Reviewing a minibinder against a Mesorhizobium DUF6647 protein

A tryptophan in one of the target's later helices marks this site, its broad ring forming part of a largely hydrophobic surface. The target is a DUF6647 domain-containing protein from an unclassified Mesorhizobium, possibly just one domain of it, and the binder is a 63-residue minibinder. All structures and outcomes here come from prediction, and real binding may differ.

Target sequence: MKMSDRSQPAALMAIAVWLSSELGLPSIEEPPAVSFVPARRMAGLRFRDVAADRWNSSPNFASPDNVGKQPTVIAIYDDEARTIFLPEGWTGGTPAELSVLVHELVHHVQTVAGLKFACAEEREKAAFEAQERWLALFGSDLLKEFELDPFTLLVRTNCLY

Starting binder: QNKMEQFGDKQRLYTKTVKKIIKENPGKSLDEVLEIVAKELKKRGASKSIIAVQLIFVTITLD

Predicted starting complex, target first:
């Protein structure tokens, strides 16, 4: 199953309501656009969003897919275009795949609300928290699902660098 | 197998109710089903967060 163009805005808005309820994030009036690109083209997109590029070493969001290969970049939010870029093959059919969408939707909310951050890692903190709370609904956790090292997550979510 | 049906106990309880609502309202639009689900879950004391999650799954299920 894949979210249709027609159901996409409703699903994104419902996730945004959930984010507001869970993390106290500001409400939004419009969802971001979603665009699908080949997985190898995702790396080129990271040039425009440096914070998202730190995902290529650890955020193997394809772990739930378990296809034997791990793409370097799973998803990106482009602040300027207000667009979530997802790899072709993403369907939203698993909690892990949806958690990636949840993560990027946090960045859309942050952008629309004009929230400011001391560093790129601080911006990521709420996105990872939302992703983890989403996975907890399914009895999963972020570190296990995506084979993340706890120290790497700490570095990715704090302005220690 | 859709992992969204592997909810923890709290969501799993409401998922049964939601599936029943969908089954009992086959001719209704997405918006109509969403309203029925939201109203019924609120009546049962579900939190806003639980309701939002269930509405996401209704939307995905019904297109």
């Amino acid at each position: 199953m894949k979210m249709s163009d027609r159901s996409q805005p409703a699903a994104l808005m419902a996730i945004a309501v959930w984010l507001s309820s869970e993390l106290g994030l500001p409400s939004i009036e419009e969802p971001p656009a979603v665009s699908f690109v080949p997985a190898r083209r995702m790396a080129g997109l990271r040039f425009r969003d440096v914070a998202a590029d730190r995902w290529n070493s650890s955020p193997n969001f394809a772990s739930p897919d378990n296809v034997g290969k791990q793409p370097t970049v799973i998803a990106i939010y482009d602040d300027e275009a207000r667009t979530i870029f997802l790899p072709e093959g993403w369907t939203g059919g698993t909690p892990a795949e949806l958690s990636v969408l949840v993560h990027e939707l946090v960045h859309h909310v942050q952008t629309v609300a004009g929230l400011k951050f001391a560093c790129a890692e601080e911006r990521e903190k709420a996105a990872f928290e939302a992703q983890e709370r989403w996975l907890a609904l399914f009895g999963s956790d972020l570190l296990k699902e995506f084979e993340l090292d706890p120290f790497t997550l700490l570095v990715r979510t704090n302005c220690l660098y | 197998q859709n992992k969204m049906e592997q909810f923890g106990d709290k969501q799993r309880l409401y998922t049964k109710t939601v599936k029943k609502i969908i089954k009992e309202n086959p001719g209704k639009s997405l918006d109509e089903v969403l309203e029925i689900v939201a109203k019924e879950l609120k009546k049962r004391g579900a939190s806003k967060s639980i309701i939002a999650v269930q509405l996401i799954f209704v939307t995905i299920t019904l297109d």

That tryptophan is Trp134. At the start, the binder's third helix lies across it and the target's Ala11, Ile15, Trp18 and Leu98, with Ser49 hydrogen bonding to target Trp18 and Glu22. The binder's N-terminal loop meets target Leu137 and Phe138, and its last residue, Asp63, hydrogen bonds to target Ser4. Each design makes substitutions in the binder and is compared with the parent sequence, the best one up to that point.

Design 1. The Gln6 to Gly variant is a keeper, predicted to bind the target better. In the N-terminal loop, glutamine only grazes target Phe138, and glycine grazes both Leu137 and Phe138. Binder Phe57 loses its contact with Phe138. These contacts do not explain the gain, though glycine may let the loop bend more comfortably. Gly6 enters the parent sequence.

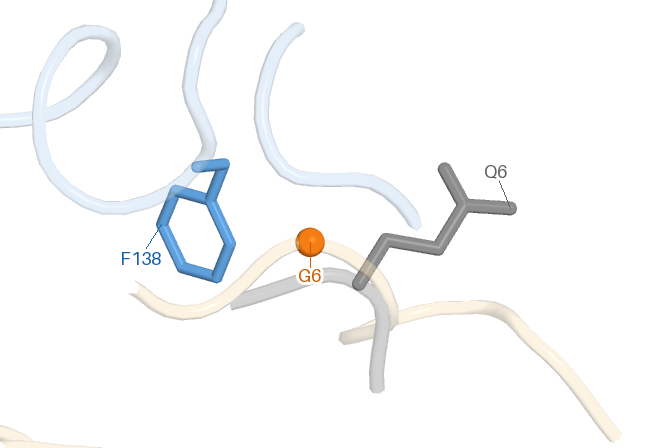
Gln6 to Gly near target Phe138, with the old side chain in gray, the new residue in orange and the target in blue. Only one of the repeated predictions is pictured each time, with dashes for its possible hydrogen bonds; some don't hold up in repeat predictions, and the text doesn't count them.

Design 2. With Ile56 to Leu and Thr59 to Val, the modelled interaction gains strength over the parent sequence. Both lie in the third helix. Leu56 keeps target Ile15 and Trp134 but trades Ala14 for Ala11, while Val59 adds Ala10 to threonine's contacts with target Ser7 and Ala11. Leucine's different branching and a methyl in place of threonine's hydroxyl could each suit this nonpolar patch. Both are carried forward, with the credit undivided.

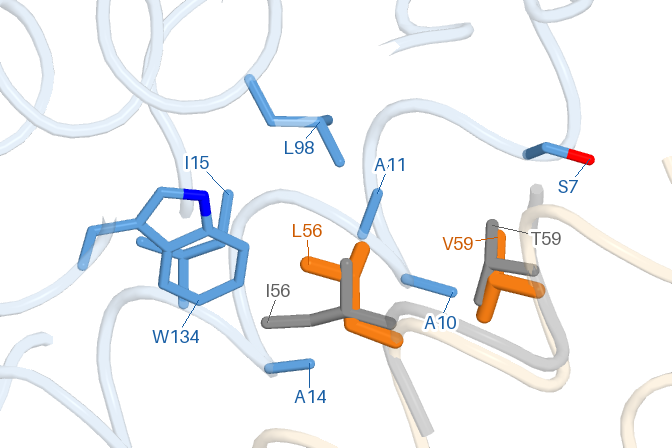
Ile56 to Leu and Thr59 to Val among target Ser7, Ala10, Ala11, Ala14, Ile15 and Trp134.

Design 3. For Phe7 to Tyr with Ile60 to Ala, predicted binding moves sharply downward. In the parent, loop residue Phe7 rests against target Leu137, and Ile60 of the third helix against target Leu98. The variant cannot be placed reliably, so its contacts are unknown. An added hydroxyl or a shortened hydrophobic side chain could be responsible, and neither substitution is kept.

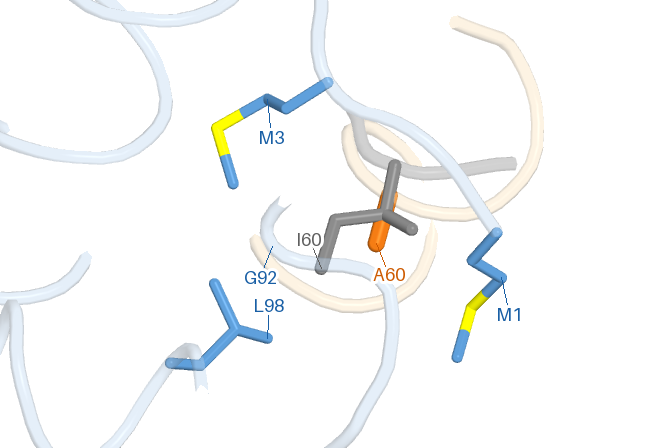
Ile60 to Ala near target Met1, Met3, Gly92 and Leu98.

Design 4. With Phe7 to Leu and Glu24 to Asp, predicted binding improves on the parent sequence. Position 7 shifts from target Leu137 to Phe138, while position 24, in the first helix, stays off the interface. Binder Lys3, Met4 and Ser49 gain packing against target Gly93, Trp134 and Glu22, respectively, and Ile60 leaves Leu98. A smaller hydrophobic residue may help the loop settle, although Leu7 is not tested alone. Both substitutions are adopted.

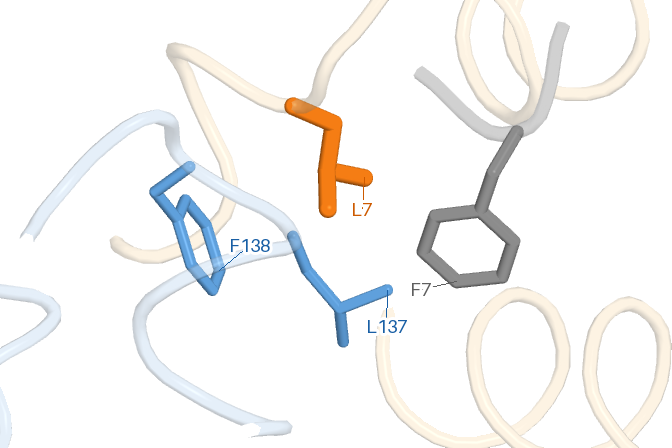
Phe7 to Leu beside target Leu137 and Phe138, with the old binder laid onto the new pose.

Design 5. The variant with Leu7 to Met, Ala52 to Val and Leu56 to Ile is one to drop, expected to bind far worse. The parent's Leu7 meets target Phe138, Ala52 sits against Val17 and Trp18, and Leu56 covers Ala11, Ile15 and Trp134. No dependable arrangement emerges for the variant. Valine may crowd a spot that fits alanine, and the starting binder accommodates Ile56, but the three effects cannot be separated.

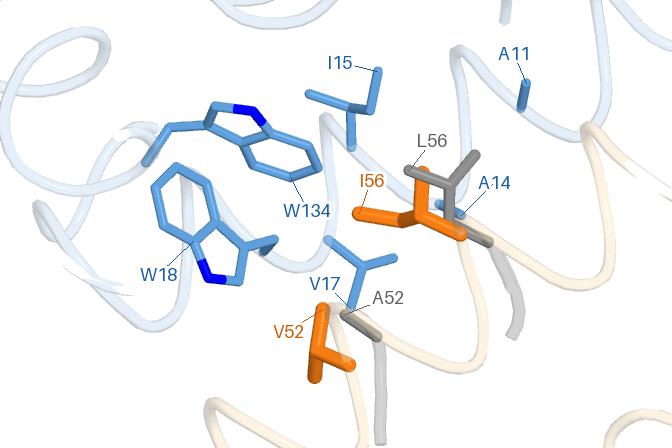
Leu56 to Ile and Ala52 to Val near target Ala11, Ile15, Val17, Trp18 and Trp134.

Design 6. With Ile60 to Leu, the modelled interaction keeps about the strength of the parent sequence. Isoleucine only brushes target Met3, whereas leucine sits against both Met3 and Leu98. Meanwhile, binder Met4 loses target Trp134. The changes may offset each other, or this position may simply accept either isomer. Ile60 stays.

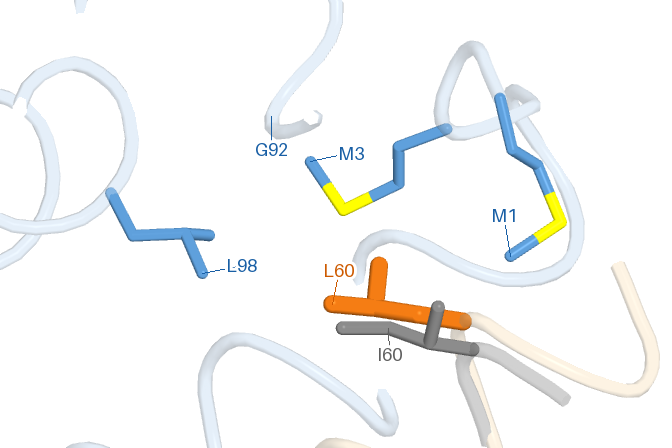
Ile60 to Leu near target Met3 and Leu98.

Design 7. Leu7 to Asn with Leu55 to Phe sends predicted binding steeply downward. Asparagine gives up leucine's contact with target Phe138, while position 55, in the third helix, only skims target Ala14 with either side chain. The binder shifts: Ile60 regains target Leu98, but Lys3 loses Gly93 and Met4 loses Trp134 and Phe138. A polar residue at 7 plausibly loosens the loop, though the bulkier Phe55 may also contribute. Both are discarded.

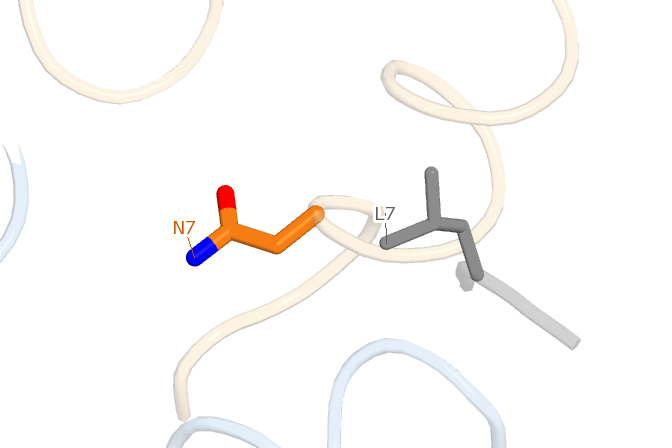
Leu7 to Asn, with the old binder laid onto the new pose and no target residue close enough to draw.

Design 8. With Lys3 to Arg and Glu5 to Gln, predicted binding persists essentially unchanged. Arginine keeps lysine's packing against the target loop at Gly92 and Gly93 and adds a hydrogen bond to the backbone of target Met1. Gln5 lightly touches target Pro95 and Phe138, where glutamate has no lasting contact. A bond to a chain end, which is often mobile, may be worth little. The parent stands.

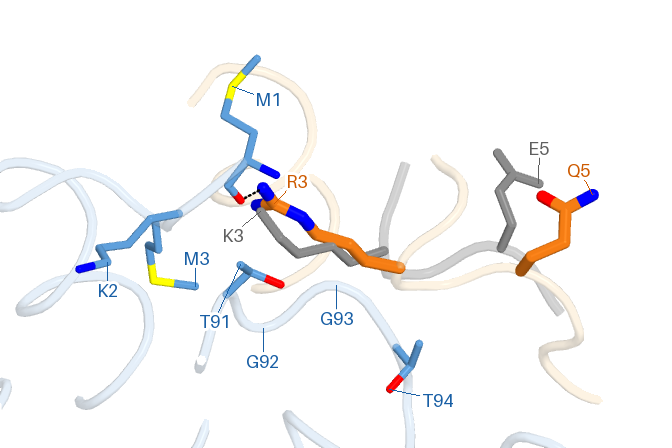
Lys3 to Arg and Glu5 to Gln, with target Met1, Gly92, Gly93 and Thr94.

Design 9. The Ile50 to Val variant brings no predicted gain or loss. Neither side chain at this third-helix position holds a contact with the target. Neighbouring Ser49 loses its hydrogen bond to target Trp18, which suggests that this bond is dispensable. Ile50 is retained.

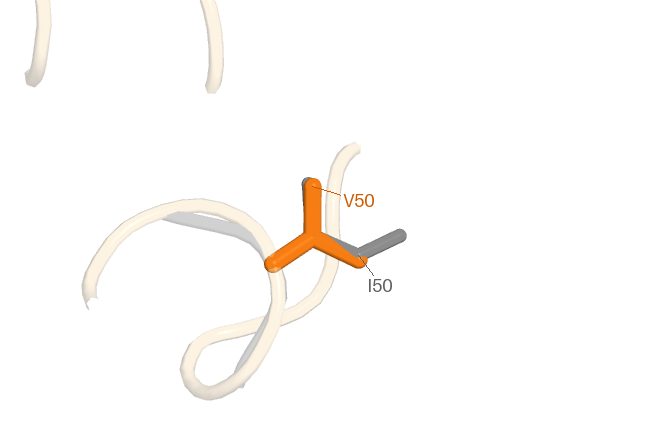
Ile50 to Val, with no target residue close enough to draw.

Design 10. With Gln1 to Ser, Val18 to Met and Leu34 to Met, the computed interaction is stronger than the parent's. Positions 1 and 18, at the N-terminus and in the first helix, remain clear of the target. Met34, in the second helix, reaches target Ala10, which leucine does not. Binder Phe57 and Ile60 regain target Phe138 and Leu98, while Met4 loses Trp134 and Phe138, and Ser49 loses its bond to Trp18. Methionine's reach may help, as may repacking within the binder, and all three go forward together.

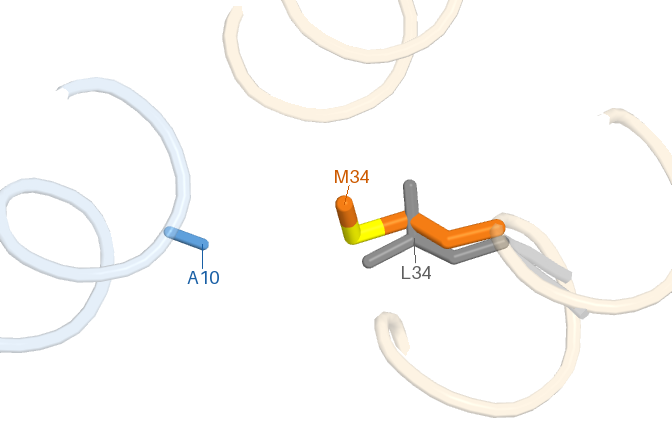
Leu34 to Met beside target Ala10.

Design 11. For Glu5 to Asp, predicted binding moves in neither direction. The shorter acid grazes target Pro95 and Phe138, where glutamate makes no consistent contact, and binder Leu7 loses target Leu137. As in design 8, this loop position seems indifferent to a modest polar change. Glu5 stays.

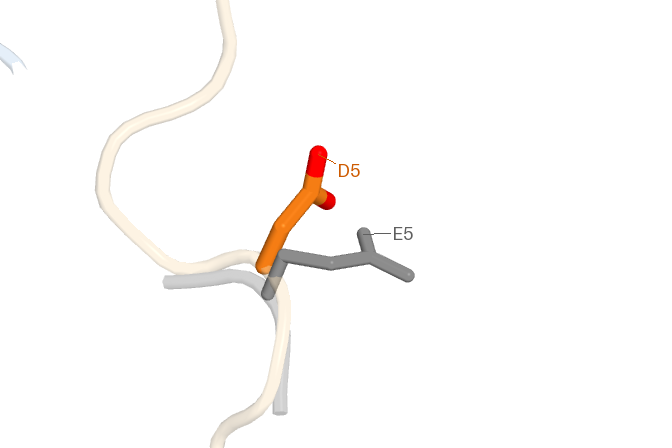
Glu5 to Asp, with no target residue near enough to be shown.

Design 12. With Leu7 to Tyr and Leu56 to Asn, predicted binding deteriorates greatly. The parent's Leu7 lies against target Leu137, and Leu56 against Ala11, Ile15 and Trp134; the variant has no trustworthy placement. An amide on that hydrophobic patch would shed water with little in return. However, Tyr7 also appears in design 3, so either substitution could be at fault. Neither is kept.

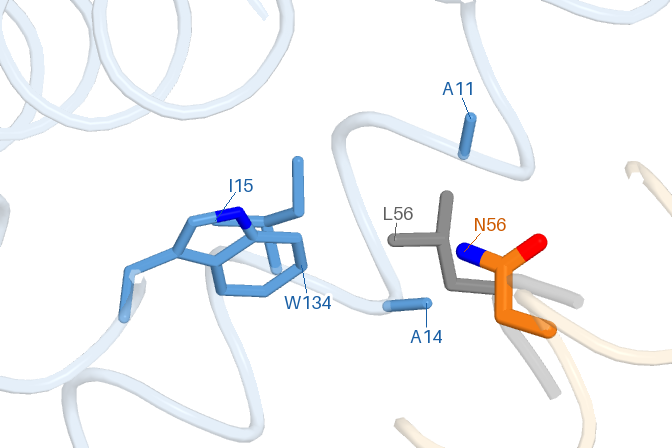
Leu56 to Asn among target Ala11, Ala14, Ile15 and Trp134.

Design 13. The variant with Leu7 to Phe and Asp63 to Ala is set aside, predicted to bind much worse. Phenylalanine only brushes target Leu137, where leucine makes firm contact. At the C-terminus, Asp63 lies against target Met3, Ser4 and Ser7, hydrogen bonding to both serines and to the backbone of Ser4. Alanine keeps only the Met3 contact. Losing this polar anchor is a likely cause, but the change also undoes part of design 4.

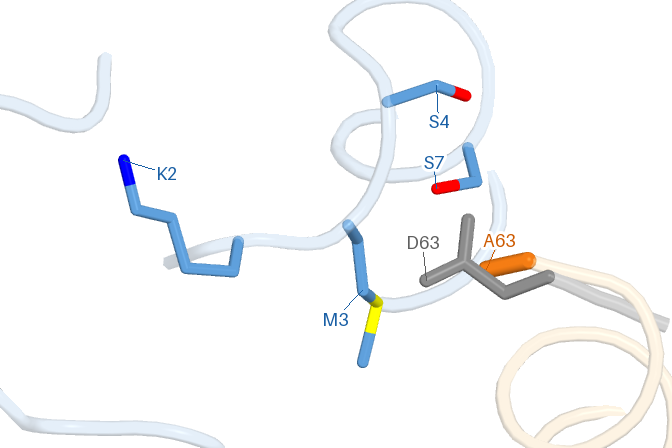
Asp63 to Ala near target Met3, Ser4 and Ser7.

Design 14. With Asn2 to Phe, the modelled interaction gains strength over the parent sequence. Asparagine has no stable contact, whereas the ring settles against target Gly93, Thr94, Pro95, Leu98 and Phe138. Binder Lys3 gains a backbone-to-backbone hydrogen bond with Gly93, while Leu7 loses target Leu137 and Ile60 loses Leu98. This lone substitution earns the credit, probably by filling a largely nonpolar hollow and securing the loop. Phe2 is carried forward.

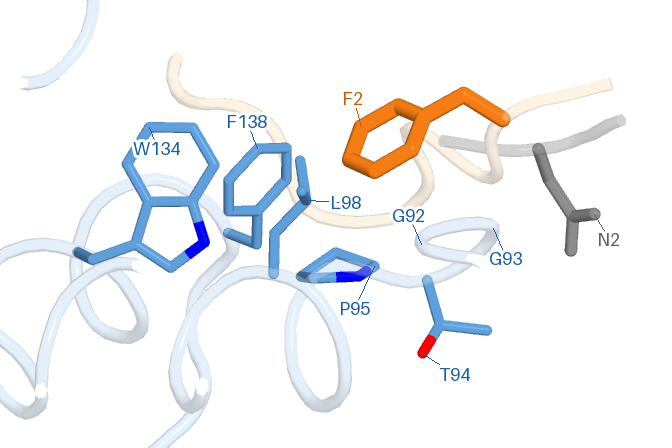
Asn2 to Phe among target Gly93, Thr94, Pro95, Leu98 and Phe138, with the old binder laid onto the new pose.

Design 15. Phe2 to His with Lys3 to Arg turns predicted binding downward. Histidine keeps none of phenylalanine's contacts, and arginine loses the backbone bond to target Gly93, although binder Ile60 returns to Leu98. Arg3 appears harmless in design 8, on an earlier parent, so the smaller, more polar ring is the likelier cause. The parent is unchanged.

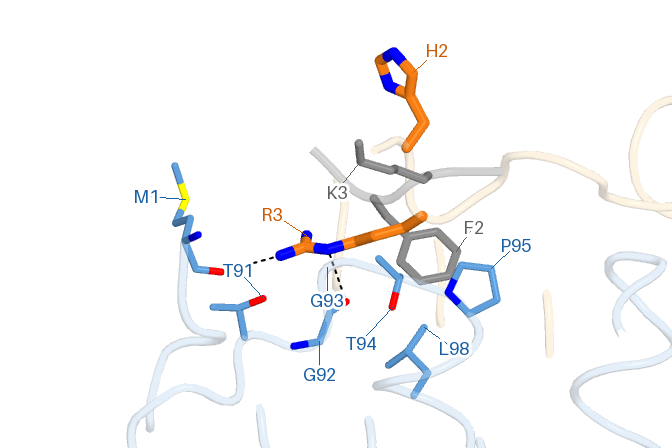
Phe2 to His and Lys3 to Arg near target Gly92, Gly93, Thr94, Pro95 and Leu98.

Design 16. With Lys3 to Tyr and Gly6 to Tyr, predicted binding declines from that of the parent sequence. Tyr3 exchanges the backbone bond with target Gly93 for a hydrogen bond to the Gly92 backbone and lies against Thr94, Pro95, Leu98 and Phe138. Tyr6 leans on Phe138, which glycine only grazes. Binder Phe2 loses Thr94, Pro95 and Leu98, so the rings seem to compete for one hollow, and giving up glycine may also strain the loop. Neither substitution is taken.

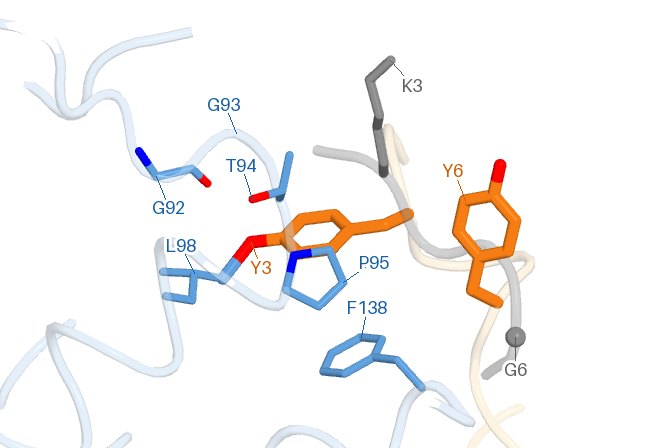
Lys3 to Tyr and Gly6 to Tyr with target Gly92, Thr94, Pro95, Leu98 and Phe138.

Design 17. The variant with Leu55 to Phe and Asp63 to Asn is dropped, expected to bind far worse. In the parent, Leu55 skims target Ala14 and Asp63 bonds to target Ser4 and Ser7; the variant's position on the target is uncertain. Asparagine keeps aspartate's shape but loses its charge and replaces an acceptor with a donor. Phe55 also accompanies the large loss in design 7, so both substitutions remain suspect.

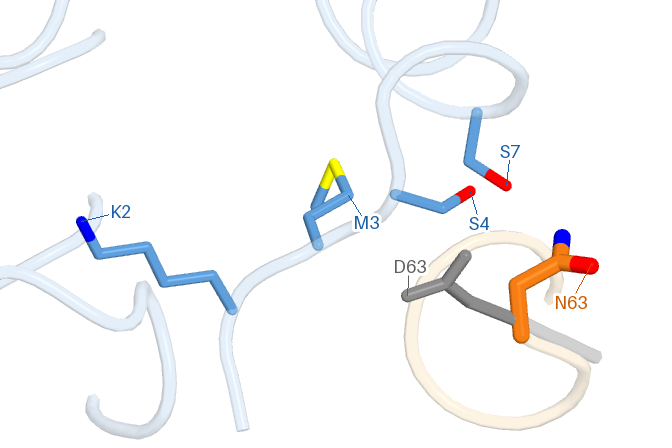
Asp63 to Asn near target Met3, Ser4 and Ser7, with the variant laid onto the earlier design's pose.

The best overall is design 14, predicted to bind far better than the start, with a confidently modelled interface. It carries Ser1, Phe2, Gly6, Leu7, Met18, Asp24, Met34, Leu56 and Val59.

Final binder: SFKMEGLGDKQRLYTKTMKKIIKDNPGKSLDEVMEIVAKELKKRGASKSIIAVQLLFVVITLD

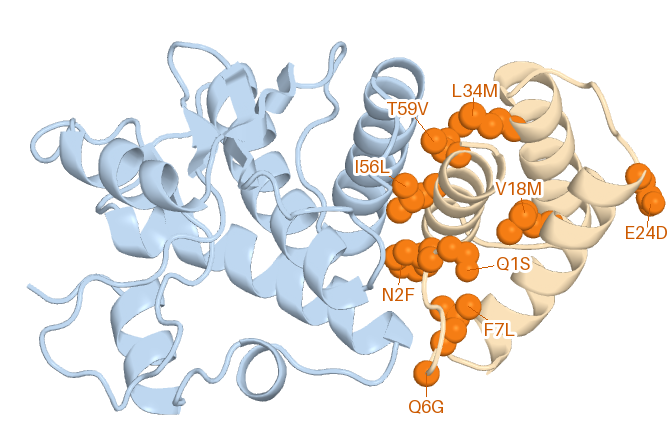
The whole final complex, with the target in pale blue, the binder in pale orange and side chains that differ from the start as orange spheres.

The predictions favor a hydrophobic helix face held between an N-terminal loop and a polar C-terminal anchor. On the helix, they favor small Ala52 against target Val17 and Trp18, Val53 against Trp18, Leu56 over Ala11, Ile15 and Trp134, Phe57 against Phe138, and Val59 by Ala10 and Ala11. Binder Ser49 bonds to target Glu22, and Asp63 supplies acceptors for target Ser4 and Ser7. Positions 52, 56, 59 and 63 are only varied alongside others, and 49, 53 and 57 not at all.

In the loop, the clearest predicted gains come from Gly6 and from Phe2 in the hollow by target Pro95, Leu98 and Phe138. Leu7 is favored beside Phe138, with the backbones of binder Lys3 and Gly8 bonding to target Gly93 and Leu137. Conservative changes at binder positions 5, 50 and 60 make little difference.

The predictions argue against a polar residue at binder position 2 or 56, extra rings crowding Phe2, more bulk at 52 or 55, alanine at 60, and removing the acid at 63. Every design that replaces Leu7 also fares far worse. These warnings rest mostly on combined substitutions, so they mark risks without proving individual causes.